Designing a small binder for a DUF6299 protein

An isoleucine stands out on the target, a greasy side chain among the serines and threonines of a sheet of strands. The target is a DUF6299 domain-containing protein from an unclassified Phycicoccus, possibly just one domain of it, and the binder is a helical miniprotein of 78 residues. Every structure and binding outcome here is a prediction, with no measured affinity behind it.

Target: MKLTHAVTLDAVGTLEAGAARLTGTYSCSGSGAVTVSISGSLTQGSDVEGISSPVDGVCDGAAHPWSLVMSGPSAFQPGPAQGEVTVSACAGAPCTHDTARGQVTLSPGA

Starting binder: SIREALYQLKIFLDMMARHARGRRRRAARRIQRLQRRAVRALDDEEYDEAEDLIDEIDDLLERYFPNFARFWRRARRR

Co-folded model of the target and the binder:
């Protein structure tokens, strides 16, 4: 059984009332029923961190957008932050994952 | 399934051990140890021990990572 997947992290995110919305793409290919989950974290400086609730994805071989809201006890600010997103895929017991990391520049919302 | 949920938990905890601070980081490390023990208990077919460990994990997740706790409960039922 082979599961293949990939994930990207966009270099710009949007501030939303102290939280940050990050976006990107993912894909997943595999045979059978495959459960896909996407989750992430964001840190800014030494003091601010946030995590997302995971979201479900699909494993159909096509690229899909993902969107996650990163929140934590302190507010994010405009400017550079460090992001991490993981796509994981499970076909029953066997699971695999892929991770993208990078700088995300947070901008104020419109 | 419980095994898929424990895998997702491992991914989340590895992320938190890298990025969380203070009480949340200490909680993540504690849950990591419980997660490893729960996987081992399931591998050894020690289902009572695994259930006890999973209950403790659930309590700590609700206290320190409540948004993930909701996801994790859903993932266990899948």
């Amino acid at each position: 059984m082979k599961l293949t997947h990939a994930v990207t992290l966009d270099a710009v995110g949007t501030l939303e009332a102290g939280a940050a919305r990050l976006t990107g793409t993912y894909s997943c290919s595999g045979s059978g029923a495959v459960t896909v989950s996407i989750s992430g974290s964001l840190t800014q400086g030494s003091d601010v961190e946030g995590i997302s609730s995971p979201v479900d994805g699909v494993c159909d071989g096509a690229a899909h957008p993902w969107s996650l809201v990163m929140s934590g006890p302190s507010a994010f600010q405009p400017g550079p932050a460090q992001g991490e997103v993981t796509v994981s895929a499970c076909a029953g017991a066997p699971c695999t994952h892929d991770t993208a990391r990078g700088q995300v520049t947070l901008s104020p919302g419109a | 399934s419980i095994r898929e949920a424990l895998y997702q938990l491992k991914i989340f905890l590895d992320m938190m051990a890298r990025h969380a601070r203070g009480r949340r980081r200490r909680a993540a490390r504690r849950i990591q140890r419980l997660q490893r023990r729960a996987v081992r208990a399931l591998d050894d077919e020690e289902y009572d021990e695994a259930e006890d460990l999973i209950d403790e994990i659930d309590d700590l997740l609700e206290r320190y990572f409540p948004n993930f706790a909701r996801f994790w409960r859903r993932a266990r039922r899948r």

The binder's first helix lies across the sheet, with Phe12 and Met16 against that isoleucine, the target's Ile51. Its fourth helix meets the target's Pro54 and Asp56. Each variant makes its replacements in the best design so far.

With tyrosine in place of Phe68, in the fourth helix, the binder ranks about equally for predicted binding. Either ring rests on the target's Pro54, and the added hydroxyl finds no partner there. Phenylalanine stays.

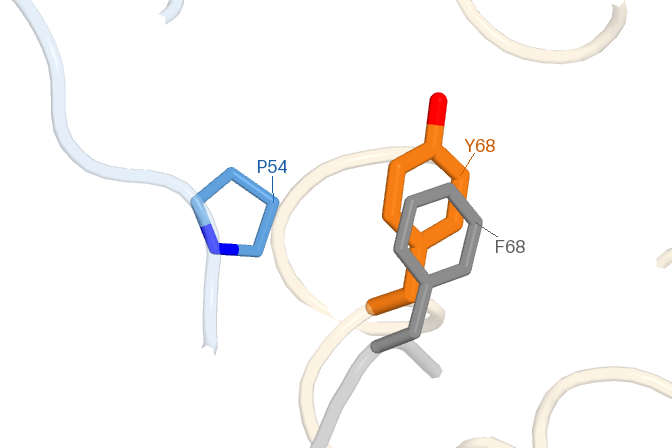
Tyrosine in place of Phe68 beside Pro54, with the old side chain gray, the new one orange and the target blue. Only one of the repeated predictions is pictured each time, with dashes for its possible hydrogen bonds; the text goes by what most predictions agree on, which may be fewer bonds.

Asparagine in place of Tyr7, in the first helix, gives inferior predicted binding. Tyrosine lies against the target's Cys95 and Thr96 and hydrogen-bonds to its His97. The variant has no reliable placement on the target, perhaps because a small amide cannot cover that patch.

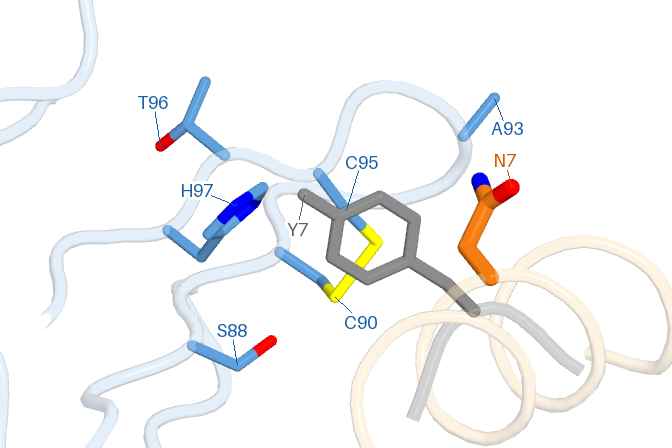
Asparagine in place of Tyr7, near the target's Cys95, Thr96 and His97.

Arginine in place of Gln8, together with glutamine in place of Asn67, yields a binder predicted to grip far more firmly. In the first helix, Gln8 has just a hydrogen bond to the target's Ser88, whereas arginine bonds to both backbone and side chain of Thr35 and Ser88 and lies against Ser37 and Cys90. In the fourth helix, Asn67 only grazes the target's Ser53, while glutamine settles against Ile51 and Ser53 and bonds to Ser71 and the Ile51 backbone. Longer reach plausibly helps at both positions, though this variant cannot divide the credit. Both replacements are carried forward.

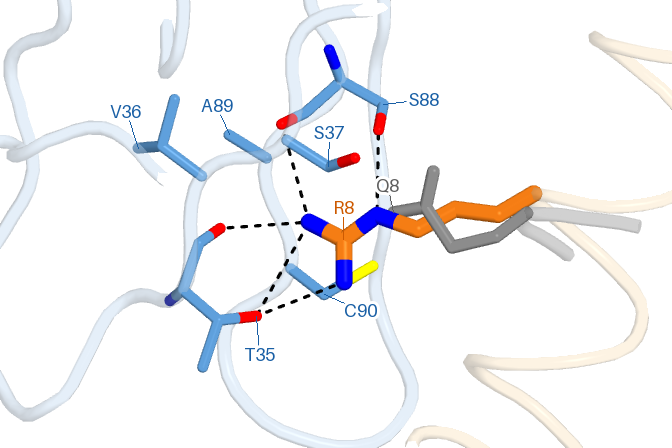
Arginine in place of Gln8, near the target's Thr35, Ser37, Ser88 and Cys90.

With tryptophan in place of Phe68, the modelled grip is no tighter or looser than before. The larger ring still meets only the target's Pro54, so its extra area seems to buy nothing, and it is not kept.

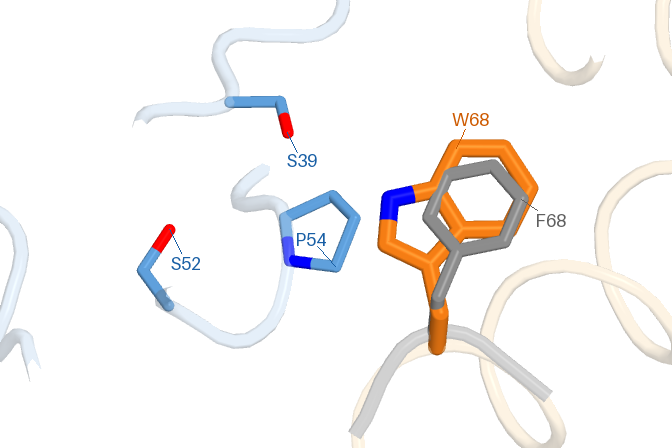
Tryptophan in place of Phe68, near the target's Ser39, Ser52 and Pro54.

Threonine in place of Tyr7 leaves the predicted hold far looser, with no dependable bound arrangement. Threonine keeps a hydroxyl, but tyrosine's length and flat face are probably what let it reach the target's Cys95, Thr96 and His97 together.

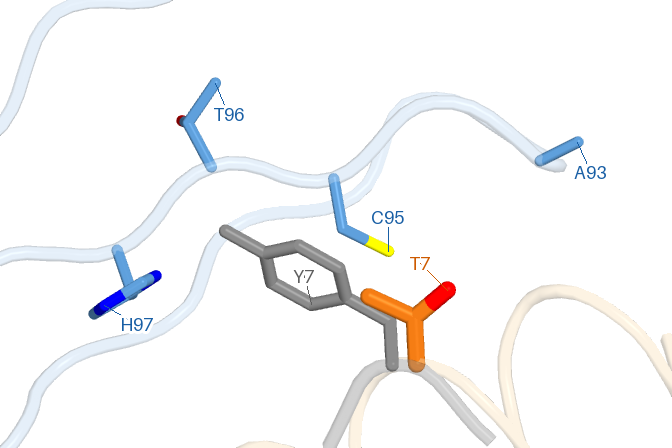
Threonine in place of Tyr7, near the target's Cys95, Thr96 and His97.

For asparagine in place of Ile11, binding is expected to fall sharply. This first-helix isoleucine nestles against the target's Thr86 and His97, and the variant finds no convincing position. A polar amide likely pays to shed its water here and gains little in return.

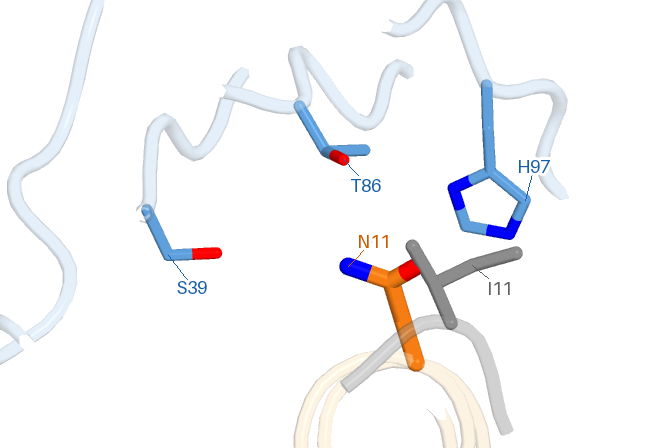
Asparagine in place of Ile11, near the target's Ser39, Thr86 and His97.

Arginine in place of Gln67 ranks below the best design so far for predicted binding. It hydrogen-bonds to the target's Ser53 and Ser71 but gives up glutamine's packing and its bond to the Ile51 backbone. Length alone does not appear to be enough.

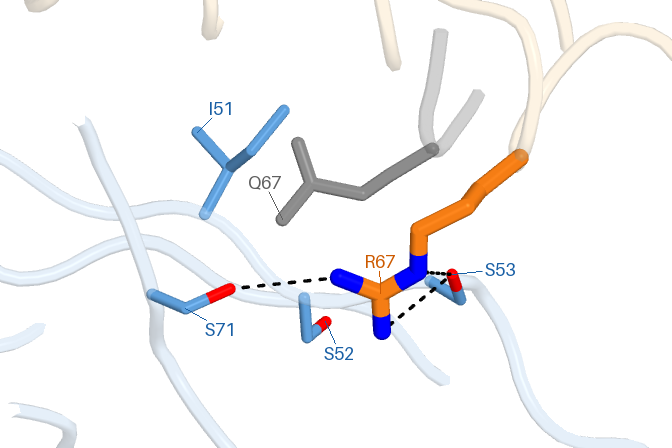
Arginine in place of Gln67, near the target's Ile51, Ser53 and Ser71.

A variant with arginine in place of Glu4 and lysine in place of Arg74 is far inferior in computed binding. Glu4, early in the first helix, touches the target's Cys90, and Arg74, in the fourth, forms a salt bridge with its Asp56. One replacement reverses a charge and the other preserves one, but with no trustworthy complex to inspect, neither can be singled out.

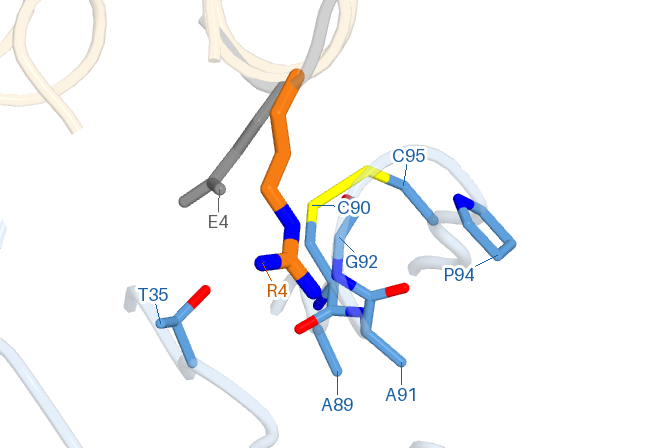
Arginine in place of Glu4, laid onto the earlier design's pose near the target's Cys90, Gly92 and Cys95.

Serine in place of Arg8 yields a binder predicted to grip far less firmly. Arginine's hydrogen bonds to the target's Thr35 and Ser88 vanish, and serine makes no lasting contact. This lone replacement suggests that the position needs a long hydrogen-bond donor to span the gap.

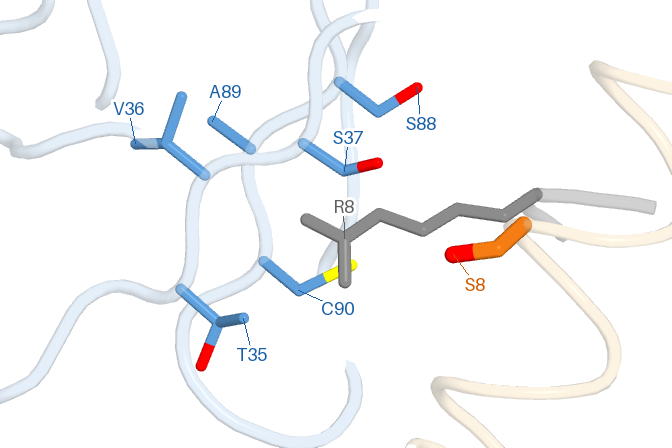
Serine in place of Arg8, near the target's Thr35, Ser37, Ser88 and Cys90.

With aspartate in place of Glu4 and glutamine in place of Arg74, the predicted grip is much looser, and no bound geometry is reliable. Aspartate may fall short of the target's Cys90, and neutral glutamine cannot form the salt bridge to its Asp56. Either or both could be responsible.

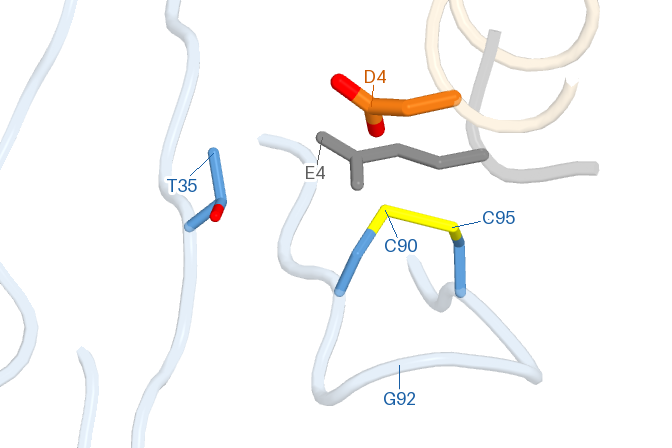
Aspartate in place of Glu4, near the target's Cys90, Gly92 and Cys95.

Asparagine in place of Arg18, with glutamate in place of Phe71, leaves the modelled hold looser. The first helix loses a salt bridge to the target's Glu84, although it also sheds a positive charge near the target's Arg101. In the fourth helix, glutamate keeps phenylalanine's contact with the target's Pro54, loses the one with Ser37 and brings negative charge close to Asp56. Both changes could carry a cost.

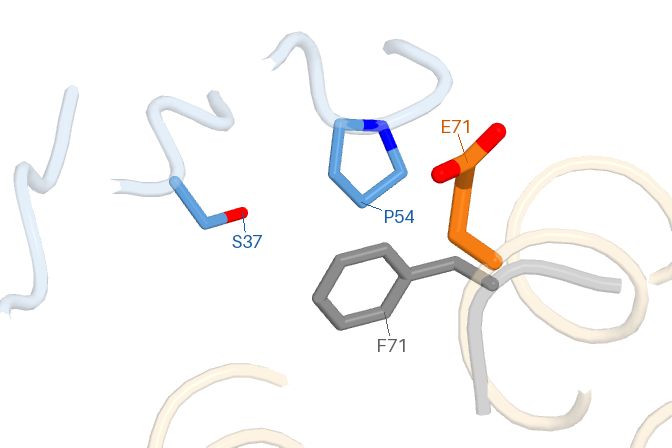
Glutamate in place of Phe71, near the target's Ser37 and Pro54.

For histidine in place of Met15 and glutamine in place of His19, binding is expected to drop steeply. In the first helix, Met15 covers the target's Gly40, Ser41 and Glu84, while His19 touches Ser41 and Thr43 and bonds to Glu84. The variant has no credible placement. A rigid ring may suit methionine's spot poorly, but the two effects cannot be separated.

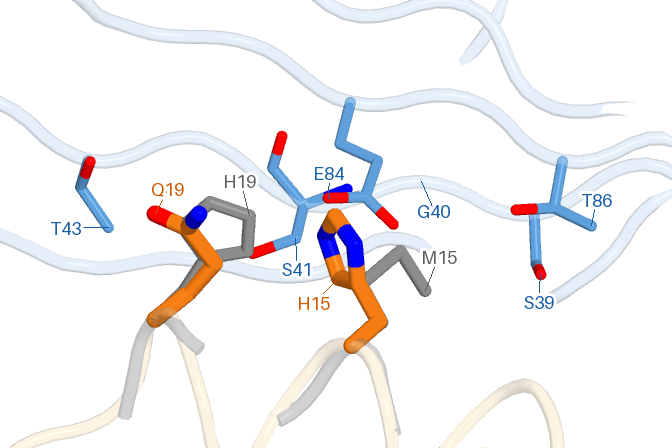
Histidine in place of Met15 and glutamine in place of His19, laid onto the earlier design's pose near the target's Gly40, Ser41, Thr43 and Glu84.

Threonine in place of Gln67 ranks lower for predicted binding. It merely brushes the target's Ser53, apparently too short to make glutamine's bonds to Ser71 and the Ile51 backbone.

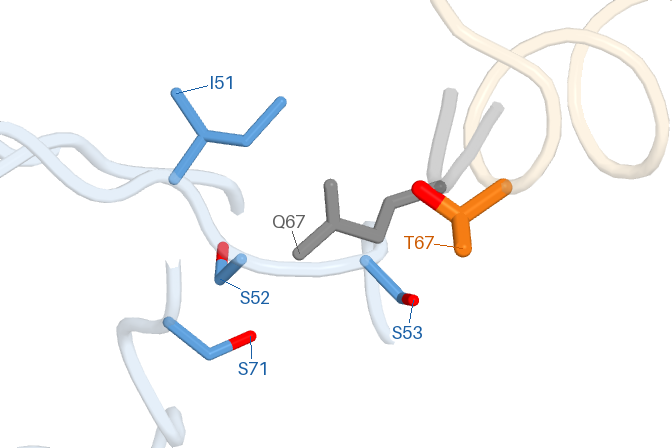
Threonine in place of Gln67, near the target's Ile51, Ser53 and Ser71.

Tyrosine in place of Phe68, now in a binder carrying Arg8 and Gln67, gives superior predicted binding. The ring still rests only on the target's Pro54, but the binder's Phe65 now meets Ile51 and its Gln67 gains a backbone hydrogen bond to Ser53. Since the same replacement made no difference earlier, the benefit may depend on how its neighbours settle. Tyr68 is carried forward.

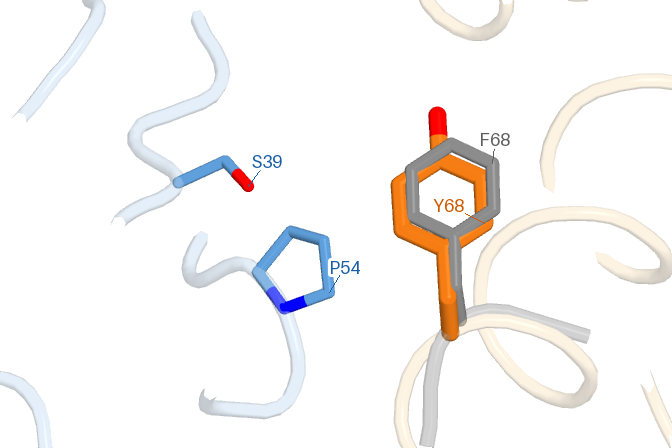
Tyrosine in place of Phe68, near the target's Ser39 and Pro54.

Arginine in place of Ala20, in the loop after the first helix, yields a binder predicted to grip just as firmly. Alanine hardly reaches the target's Glu49, while arginine forms a salt bridge with it and bonds to Ser41 and the Gly50 backbone. These new contacts do not explain the tie, and alanine stays.

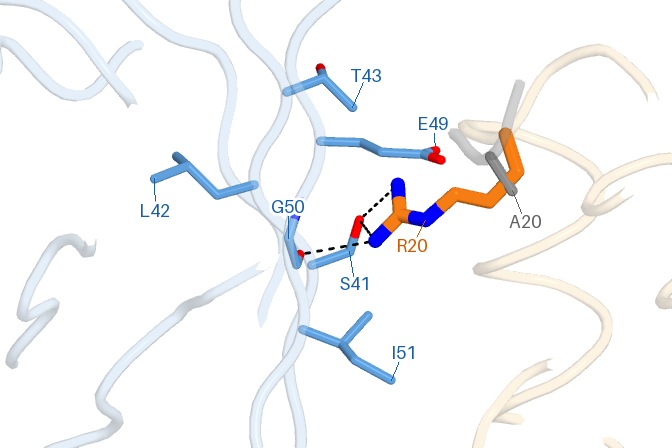
Arginine in place of Ala20, near the target's Ser41, Glu49 and Gly50.

With asparagine in place of His19, the modelled grip is tighter than before. Asparagine keeps histidine's contacts with the target's Ser41 and Thr43 and its hydrogen bond to Glu84, and adds a bond to Ser41. The compact amide seems well sized to link the two strands, and it joins the best design so far.

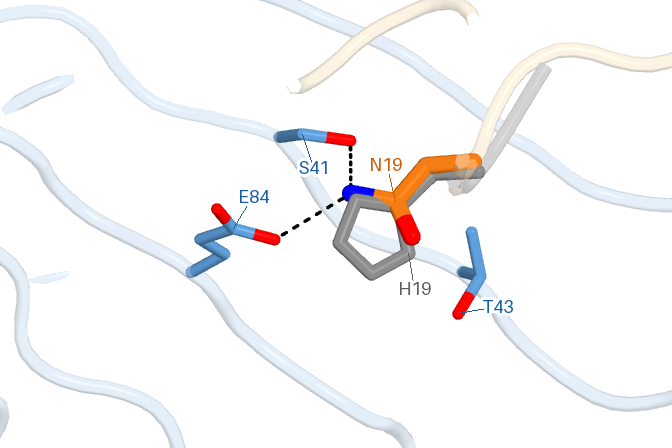
Asparagine in place of His19, near the target's Ser41, Thr43 and Glu84.

Asparagine in place of Gln67, restoring the starting residue, leaves the predicted hold looser. It retains the bonds to the target's Ser53 and Ser71 but misses the Ile51 backbone. Arginine and threonine miss it too, which points to that hydrogen bond as glutamine's advantage.

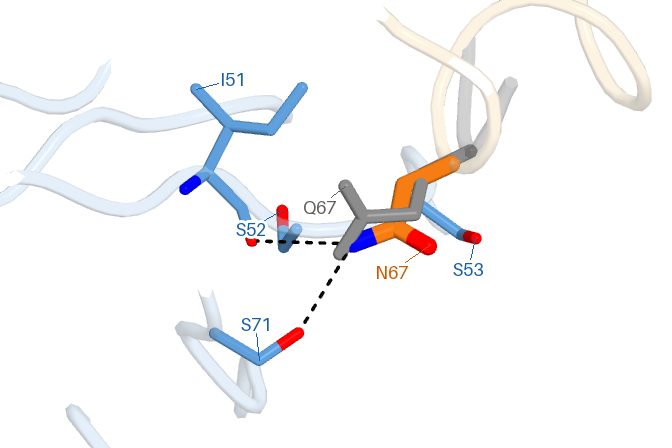
Asparagine in place of Gln67, near the target's Ile51, Ser53 and Ser71.

For lysine in place of Ala20, binding is expected to hold steady. Like arginine, it pairs with the target's Glu49 and bonds to Ser41 and Gly50, while the binder's Asn19 and Arg21 lose bonds to Ser41 and Ser46, respectively. For both long side chains, the cost of shedding water and losing freedom may offset the gains. Alanine stays.

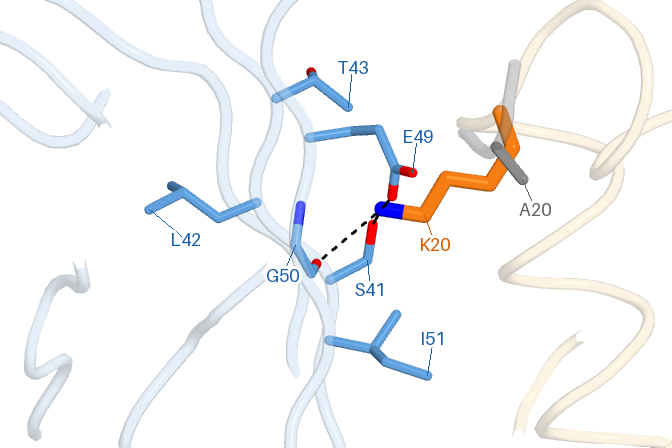
Lysine in place of Ala20, near the target's Ser41, Glu49 and Gly50.

Phenylalanine in place of Met15 ranks far lower for predicted binding. Methionine lies along the target's Ser39, Gly40, Ser41 and Glu84, whereas the ring touches only Ser41 and Ile51, and the binder's Asn19 loses its bonds to Ser41 and Glu84. A flexible chain probably fits where a stiff ring disturbs its neighbours.

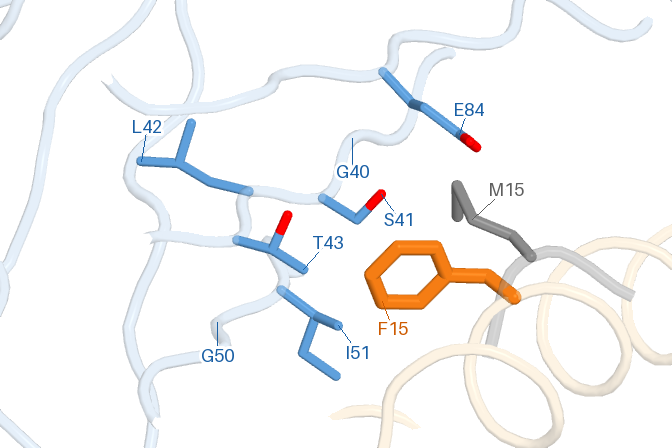
Phenylalanine in place of Met15, near the target's Gly40, Ser41, Ile51 and Glu84.

The best design overall carries Arg8, Asn19, Gln67 and Tyr68. It is predicted to bind far better than the start, with a confidently modelled interface.

Final binder: SIREALYRLKIFLDMMARNARGRRRRAARRIQRLQRRAVRALDDEEYDEAEDLIDEIDDLLERYFPQYARFWRRARRR

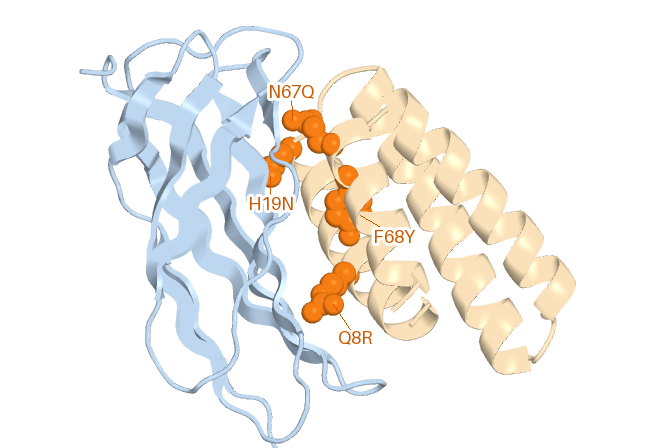
The final complex, with the target pale blue, the binder pale orange and the side chains that differ from the start as orange spheres.

The predictions favor a first helix with tyrosine at binder position 7 beside the target's His97, a long arginine at 8 reaching Thr35 and Ser88, a hydrophobic isoleucine at 11 on Thr86, a flexible methionine at 15 over Gly40, and a compact asparagine at 19 linking Ser41 and Glu84. In the fourth helix, they favor glutamine at 67 for the target's Ile51 backbone and an aromatic ring at 68 on Pro54, with tyrosine ahead in one setting. The binder's Glu4, Arg18, Phe71 and Arg74 seem worth keeping, though they are only replaced in pairs, and its Phe12 and Met16 cover the target's Ile51 but go untested.

They argue against small polar side chains at binder positions 7, 8 and 11, a ring at 15, a longer or shorter residue at 67, and possibly an acid near the target's Asp56. A positive charge at binder position 20 adds contacts without any predicted gain.